# Shaping an antibody against the helices of FliJ

The target is FliJ from Laceyella, a helical protein of the bacterial flagellar export machinery. The site runs along its helices, where exposed leucines and isoleucines lie among charged and polar side chains.

Target sequence: MFTHRFEQEILLIQRDIQDCERQIAFHQDEMQRAHRHGETEIERFHRQEQLRWERKLRECTRDLIQAEQRLELAKQEEAAFLARNSDARQAGRSRNTWS

Starting antibody Fv, numbered sequentially along each chain: VH: QVQLVQSGAEVKKPGSSVKVSCKASGGSFSKLPIGWVRQAPGQGLEWVGSVLPLVSITNYARKFQGRVTITADKSSNIAYMELTSLRFEDTAVYYCARYYDPGSEDPDAPFSYYLDVWGQGTTVTVSS VL: QSALTQPPSASGSPGQSVTISCTGTYNDIGYSNYVSWYQQHAGKVPKLMIFEVNKRPSGVPDRFSGSKSGNTASLTVSGLQAEDEADYYCSSSGGSQWSVVFGGGTKLTVL

The two are predicted to dock like this:
Amino acid sequence: MFTHRFEQEILLIQRDIQDCERQIAFHQDEMQRAHRHGETEIERFHRQEQLRWERKLRECTRDLIQAEQRLELAKQEEAAFLARNSDARQAGRSRNTWS
Amino acid sequence: QVQLVQSGAEVKKPGSSVKVSCKASGGSFSKLPIGWVRQAPGQGLEWVGSVLPLVSITNYARKFQGRVTITADKSSNIAYMELTSLRFEDTAVYYCARYYDPGSEDPDAPFSYYLDVWGQGTTVTVSS
Amino acid sequence: QSALTQPPSASGSPGQSVTISCTGTYNDIGYSNYVSWYQQHAGKVPKLMIFEVNKRPSGVPDRFSGSKSGNTASLTVSGLQAEDEADYYCSSSGGSQWSVVFGGGTKLTVL
Repeated sequence: MFTHRFEQEILLIQRDIQDCERQIAFHQDEMQRAHRHGETEIERFHRQEQLRWERKLRECTRDLIQAEQRLELAKQEEAAFLARNSDARQAGRSRNTWS
Repeated sequence: QVQLVQSGAEVKKPGSSVKVSCKASGGSFSKLPIGWVRQAPGQGLEWVGSVLPLVSITNYARKFQGRVTITADKSSNIAYMELTSLRFEDTAVYYCARYYDPGSEDPDAPFSYYLDVWGQGTTVTVSS
Repeated sequence: QSALTQPPSASGSPGQSVTISCTGTYNDIGYSNYVSWYQQHAGKVPKLMIFEVNKRPSGVPDRFSGSKSGNTASLTVSGLQAEDEADYYCSSSGGSQWSVVFGGGTKLTVL
């Protein structure tokens, strides 16, 4: 159907979002641990990684919004196709032989 | 200007469920997250969870995980918060609120964690 | 219990300055730039007064200011006016997308 590949794209983006959330949580925990142990360079690394993953999560969220909009357009195109094929089949049924 | 209008007060028995609605008017609902915050009588503010209505991404406070479901209907611009297995301590005013979006000013900005437009609140009373 | 600790009350006379503290952890306040402050008048909904530690939304007077040092954020209200009497809540990131934690609130009284 018209929508299947868009639904698959959405599932992949949703998994990417979950991965980003796990990375943010991981780096936050590591940053806190490094802070408790006075490991300043390790702390700074994890802070930078947390911010990077937050930006990535924002990008994935924007991609998901766009993918949902494409799916909605594909659903509208599918409905229009089915309506046109129904009209064509009905119009041809009374006058023409179709095989 | 976006306004958030919530459903009316509810009185519920322990063990039951409540579903509060939050409708956006005067603007688009679809690109901005909606958060839910509650306030028990004489108590402070407590974050319950959030939803991004267009794509139904949700996040819940750990305290409410398993009892709360936050949904959105993007065609009607309504968000919902449902809380199940109600207890006396769930008695509170429940607010919906919109997160401020710095992305309209800086598309590379990180997340907003602050709530700039608030609904009027919905009082939920759990009483036997 | 709230993750952020505020004094339960504060007071000042008109024209004076009052500072309300908000103490959290390293992740809540010390490292975070997502500290916010909300004002709530009795019977009213909260209003955002400060975001990103020290920024003011449009329409919020510059006598409201924010800062932080270590694990403590501060809201300062200068030139105190009667209408500043309200409850004030700090907040910060809860660590995940759109997750928020609040302080317990401070009742500000104008004498």

The structures and binding effects described here may be plausible, but all are computed rather than measured.

## Loop contacts along the helices

Trial 1 combines heavy-chain K31N with light-chain Q97L. The lysine, in CDR-H1, has no steady partner, while the CDR-L3 glutamine rests on target Leu57 and hydrogen-bonds to Thr61. The design ranks far better and becomes the current lead. The antibody shifts, placing the asparagine against target Ile65 and the leucine against Ile24 and Glu54. Better nonpolar packing may explain the gain, though neither substitution can be credited alone.

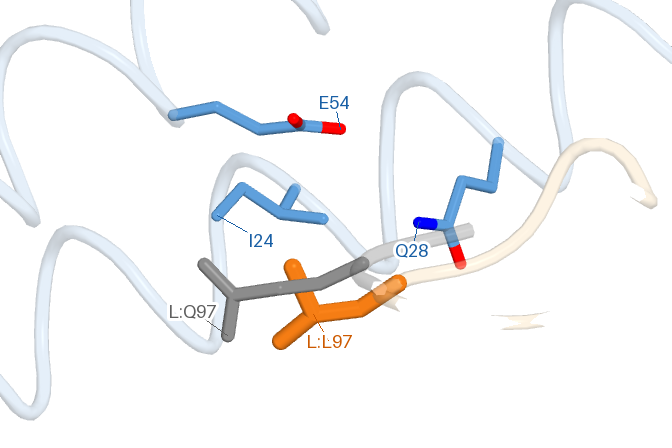
Light-chain Q97L, with the old side chain (gray) overlaid on the new pose, the new one in orange, and target Ile24, Gln28 and Glu54 in blue. In every panel, a dashed line is a polar contact in that particular model; the text follows the consensus of the predictions, so the two can differ.

Trial 2 makes heavy-chain D106A/Y113R and light-chain G95S. In CDR-H3, the aspartate grazes target Arg58 and the tyrosine packs against and hydrogen-bonds to Glu54; the CDR-L3 glycine's backbone bonds to target Gln50. The modelled interaction gets stronger, and all three substitutions carry forward. The alanine's backbone bonds to target Arg58, and the arginine forms a salt bridge with Glu54, a plausible source of the gain. The serine only brushes the target, losing the Gln50 bond.

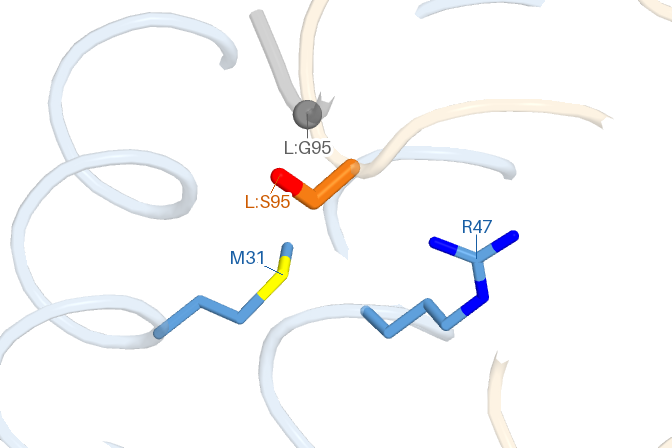
Light-chain G95S with target Met31 and Arg47.

## CDR-H3 and the light-chain loops

Trial 3 pairs heavy-chain P110S with light-chain N33L. The proline lies against target Arg55, and the asparagine has no lasting contact. This variant ranks far worse, with no reliable placement on the target. Proline's rigid ring may hold CDR-H3 in shape, although the light-chain change could also contribute.

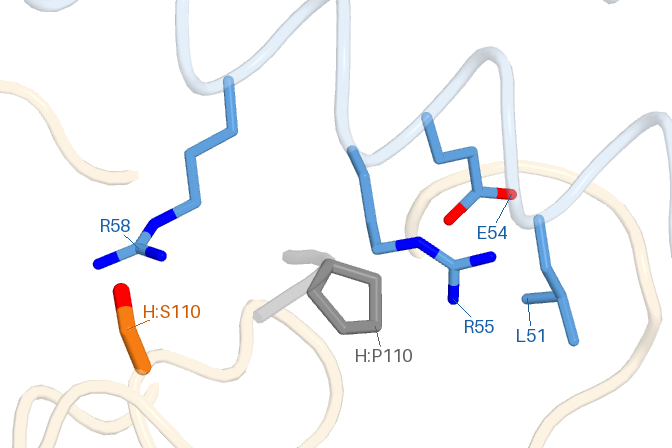
Heavy-chain P110S overlaid on the earlier pose, with target Leu51, Glu54, Arg55 and Arg58.

In trial 4, heavy-chain A109G accompanies light-chain S96N. The alanine's backbone bonds to target Arg58, and the serine sits against target Gln28. The modelled interaction gets much weaker. Glycine keeps the bond, while asparagine only skims Gln28. These small contact changes hardly explain the drop; added loop flexibility might.

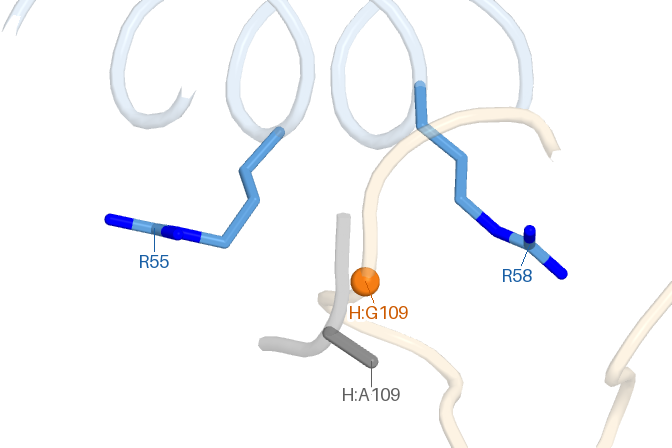
Heavy-chain A109G with target Arg55 and Arg58.

Trial 5, heavy-chain A109W, replaces the same alanine beside target Arg58 with tryptophan. It ranks far worse, and no dependable pose emerges. The large ring probably has no room between loop and helix.

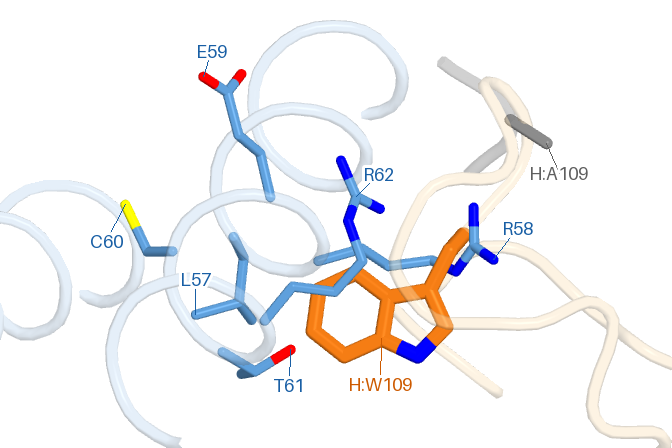
Heavy-chain A109W on the earlier pose, with target Leu57 through Arg62.

Trial 6 joins heavy-chain A109L, again at the bond to target Arg58, to light-chain Y26M, where the tyrosine lightly touches target Arg44. The result ranks far worse and cannot be placed with confidence. Crowding by leucine is plausible, but inseparable here from the loss of the tyrosine.

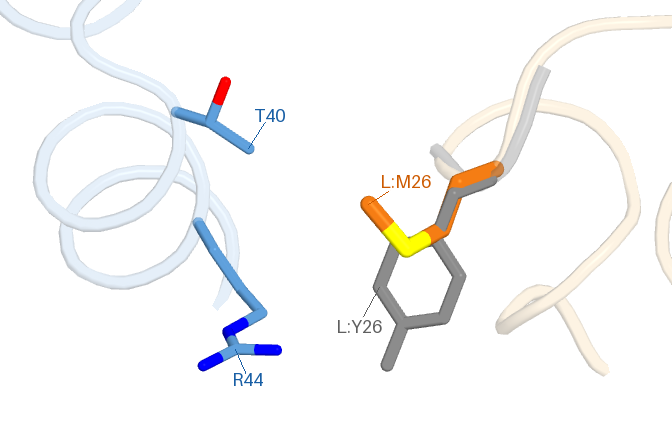
Light-chain Y26M on the earlier pose, with target Thr40 and Arg44.

Trial 7 makes heavy-chain R113K and light-chain Y31A. The arginine pairs with target Glu54; the CDR-L1 tyrosine lies across target Arg44 and Gln48, hydrogen-bonding to the latter. A much weaker modelled interaction follows. Lysine preserves the salt bridge but alanine makes no steady contact, so the missing tyrosine is the likelier cause.

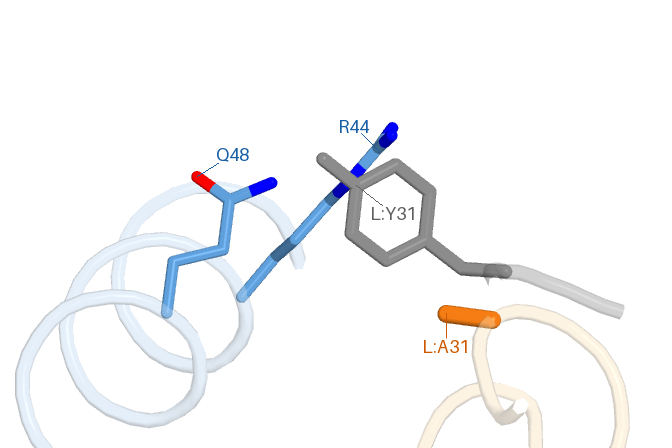
Light-chain Y31A with target Arg44 and Gln48.

## CDR-H2 and the nonpolar patch

Trial 8 introduces heavy-chain N59T/G103L and light-chain S96N. Beforehand, the asparagine grazes target Gln28, the glycine grazes Arg58, and the serine rests on Gln28. The design ranks worse. Leucine gains packing against target Arg58 and Arg62, but threonine has no steady partner and the new asparagine makes only glancing contacts. Losses around target Gln28 may outweigh the added packing.

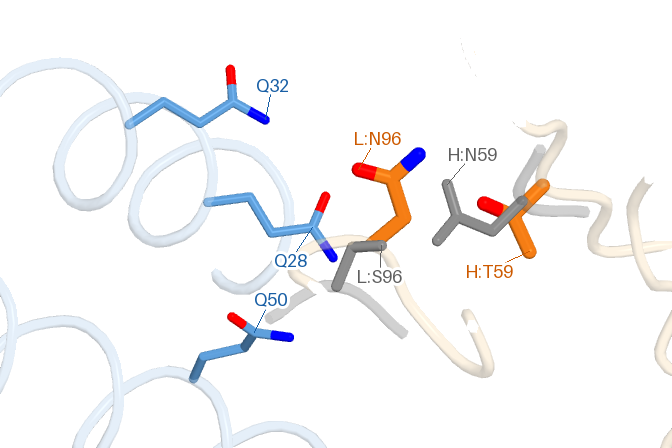
Light-chain S96N and heavy-chain N59T with target Gln28, Gln32 and Gln50.

Trial 9, heavy-chain L52Q/N59I, changes CDR-H2 residues that just reach target Thr61 and Gln28, respectively. It ranks far worse. The pose shifts, leaving glutamine brushing target Glu21 and isoleucine without a stable contact. Even lightly engaged residues may help position a loop.

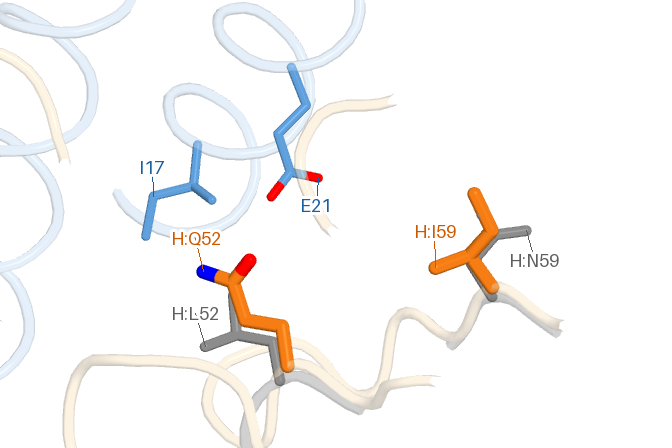
Heavy-chain L52Q/N59I, with the old binder overlaid on the new pose, near target Ile17 and Glu21.

Trial 10 is heavy-chain F111L, at a CDR-H3 ring pressed against target Leu57 and Arg58. The variant ranks far worse and has no trustworthy pose. Leucine is also hydrophobic, so the ring's size and flat shape probably matter.

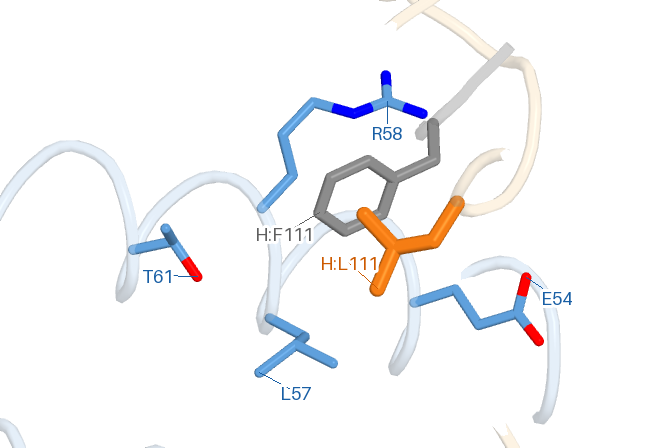
Heavy-chain F111L with target Glu54, Leu57, Arg58 and Thr61.

Trial 11 combines heavy-chain L54S and light-chain S96W. The leucine covers target Thr61, Leu64 and Ile65, and the serine meets Gln28. The modelled interaction weakens sharply. Tryptophan still packs against target Gln28, whereas the new serine scarcely reaches Ile65. Uncovering the nonpolar patch is the likelier cost.

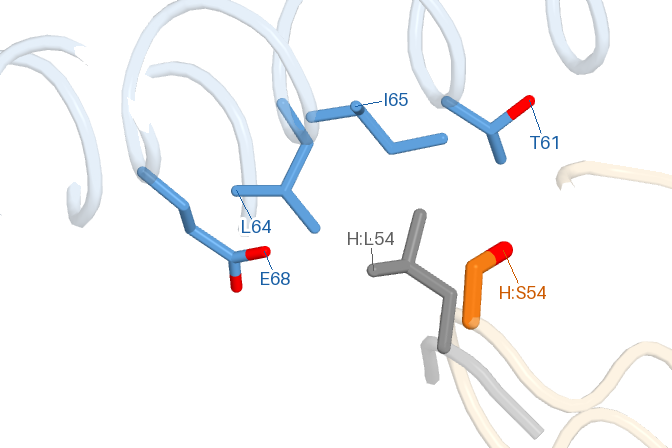
Heavy-chain L54S with target Thr61, Leu64, Ile65 and Glu68.

## Around target Glu54 and Arg58

Trial 12, heavy-chain R113S, changes only the arginine paired with target Glu54. The design ranks worse. Serine finds no steady partner, and light-chain Leu97 loses its backbone bond to target Gln28. This supports a role for a long, positive side chain here.

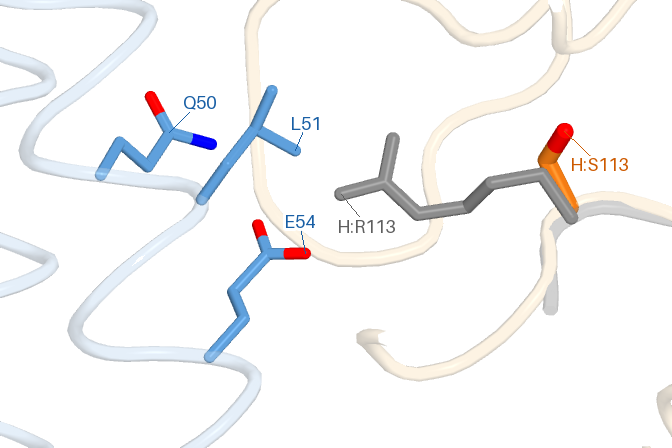
Heavy-chain R113S with target Gln50, Leu51 and Glu54.

Trial 13 makes heavy-chain A109V at the backbone contact with target Arg58. It ranks far worse, with no convincing placement. Together with the glycine, leucine and tryptophan variants, this suggests a position that tolerates neither extra bulk nor extra flexibility.

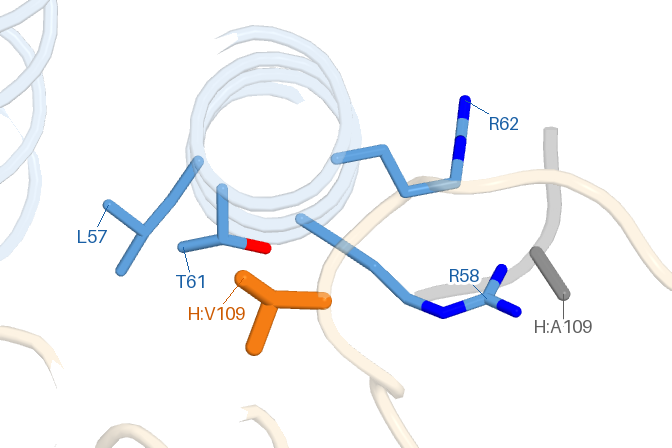
Heavy-chain A109V on the earlier pose, with target Leu57, Arg58, Thr61 and Arg62.

In trial 14, heavy-chain P110H replaces the proline lying against target Arg55. The ranking is far worse and the pose uncertain. This time the substitution stands alone, strengthening the inference that proline's compact, constrained ring shapes the loop.

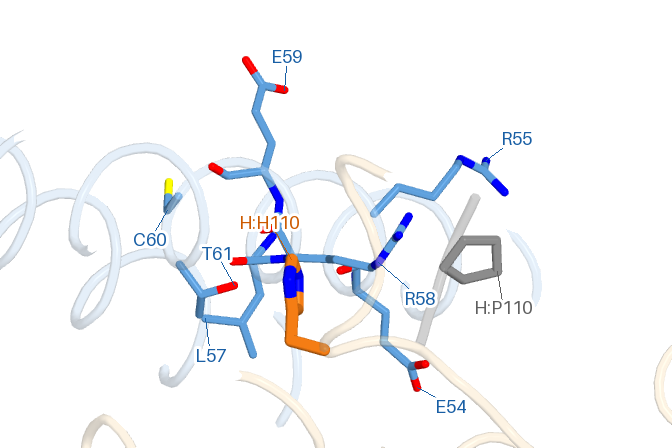
Heavy-chain P110H on the earlier pose, with target residues including Glu54, Arg55 and Arg58.

## CDR-L3 and its neighbors

Trial 15 brings together heavy-chain I57L/R113Y and light-chain S95G. The isoleucine contacts target Glu21 and Leu57, the arginine pairs with Glu54, and the serine skims Gln28, Met31 and Gln50. The modelled interaction gets weaker. In a shifted pose, neither new heavy-chain residue holds a contact, and glycine only grazes target Gln28. The lost packing and salt bridge may both contribute.

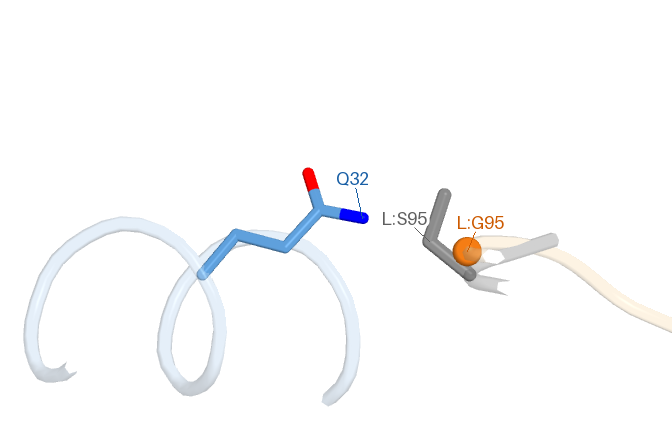
Light-chain S95G, with the old binder overlaid on the new pose, near target Gln32.

Trial 16 makes light-chain S95G alone, removing the serine that skims target Gln28, Met31 and Gln50. It ranks better and becomes the current lead. Glycine's backbone bond to target Gln50 returns, as does a backbone bond between light-chain Asn27 and target Arg47. Glycine probably lets the loop settle more comfortably, which suggests that trial 2 improved despite its serine.

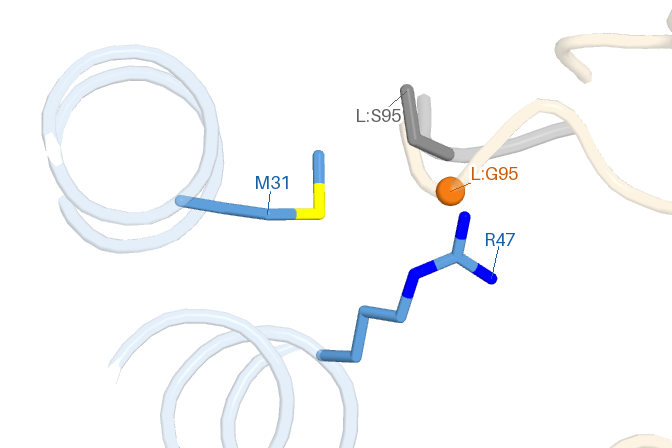
Light-chain S95G with target Met31 and Arg47.

## What the FliJ surface favors

The best design comes from trial 16 and ranks far better than the start, with a confidently predicted interface. It carries heavy-chain K31N/D106A/Y113R and light-chain Q97L.

Final sequence: VH: QVQLVQSGAEVKKPGSSVKVSCKASGGSFSNLPIGWVRQAPGQGLEWVGSVLPLVSITNYARKFQGRVTITADKSSNIAYMELTSLRFEDTAVYYCARYYDPGSEAPDAPFSRYLDVWGQGTTVTVSS VL: QSALTQPPSASGSPGQSVTISCTGTYNDIGYSNYVSWYQQHAGKVPKLMIFEVNKRPSGVPDRFSGSKSGNTASLTVSGLQAEDEADYYCSSSGGSLWSVVFGGGTKLTVL

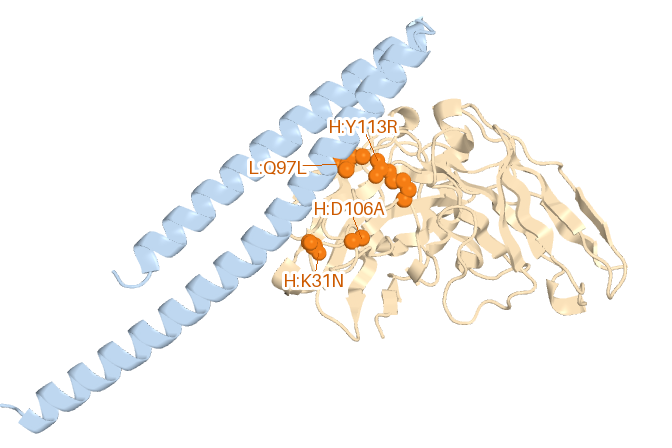
The final complex, with the target pale blue, the binder pale orange and side chains that differ from the start as orange spheres.

The predictions favor a closely fitted CDR-H3 over target Glu54 through Arg58. On the heavy chain, that means small Ala109, rigid Pro110, aromatic Phe111 and positive Arg113, with Asp101 pairing with target Arg58. Hydrophobic heavy-chain Leu54 covers the patch at target Leu64 and Ile65, with heavy-chain Asn31 alongside.

On the light chain, they favor Gly95 for its backbone bond to target Gln50. Evidence from combined substitutions also supports light-chain Tyr31 across target Arg44 and Gln48, small light-chain Ser96 at target Gln28, and nonpolar light-chain Leu97 at target Ile24. The predictions argue against crowding or loosening CDR-H3, shrinking the main packing residues, or giving up the salt bridge to target Glu54.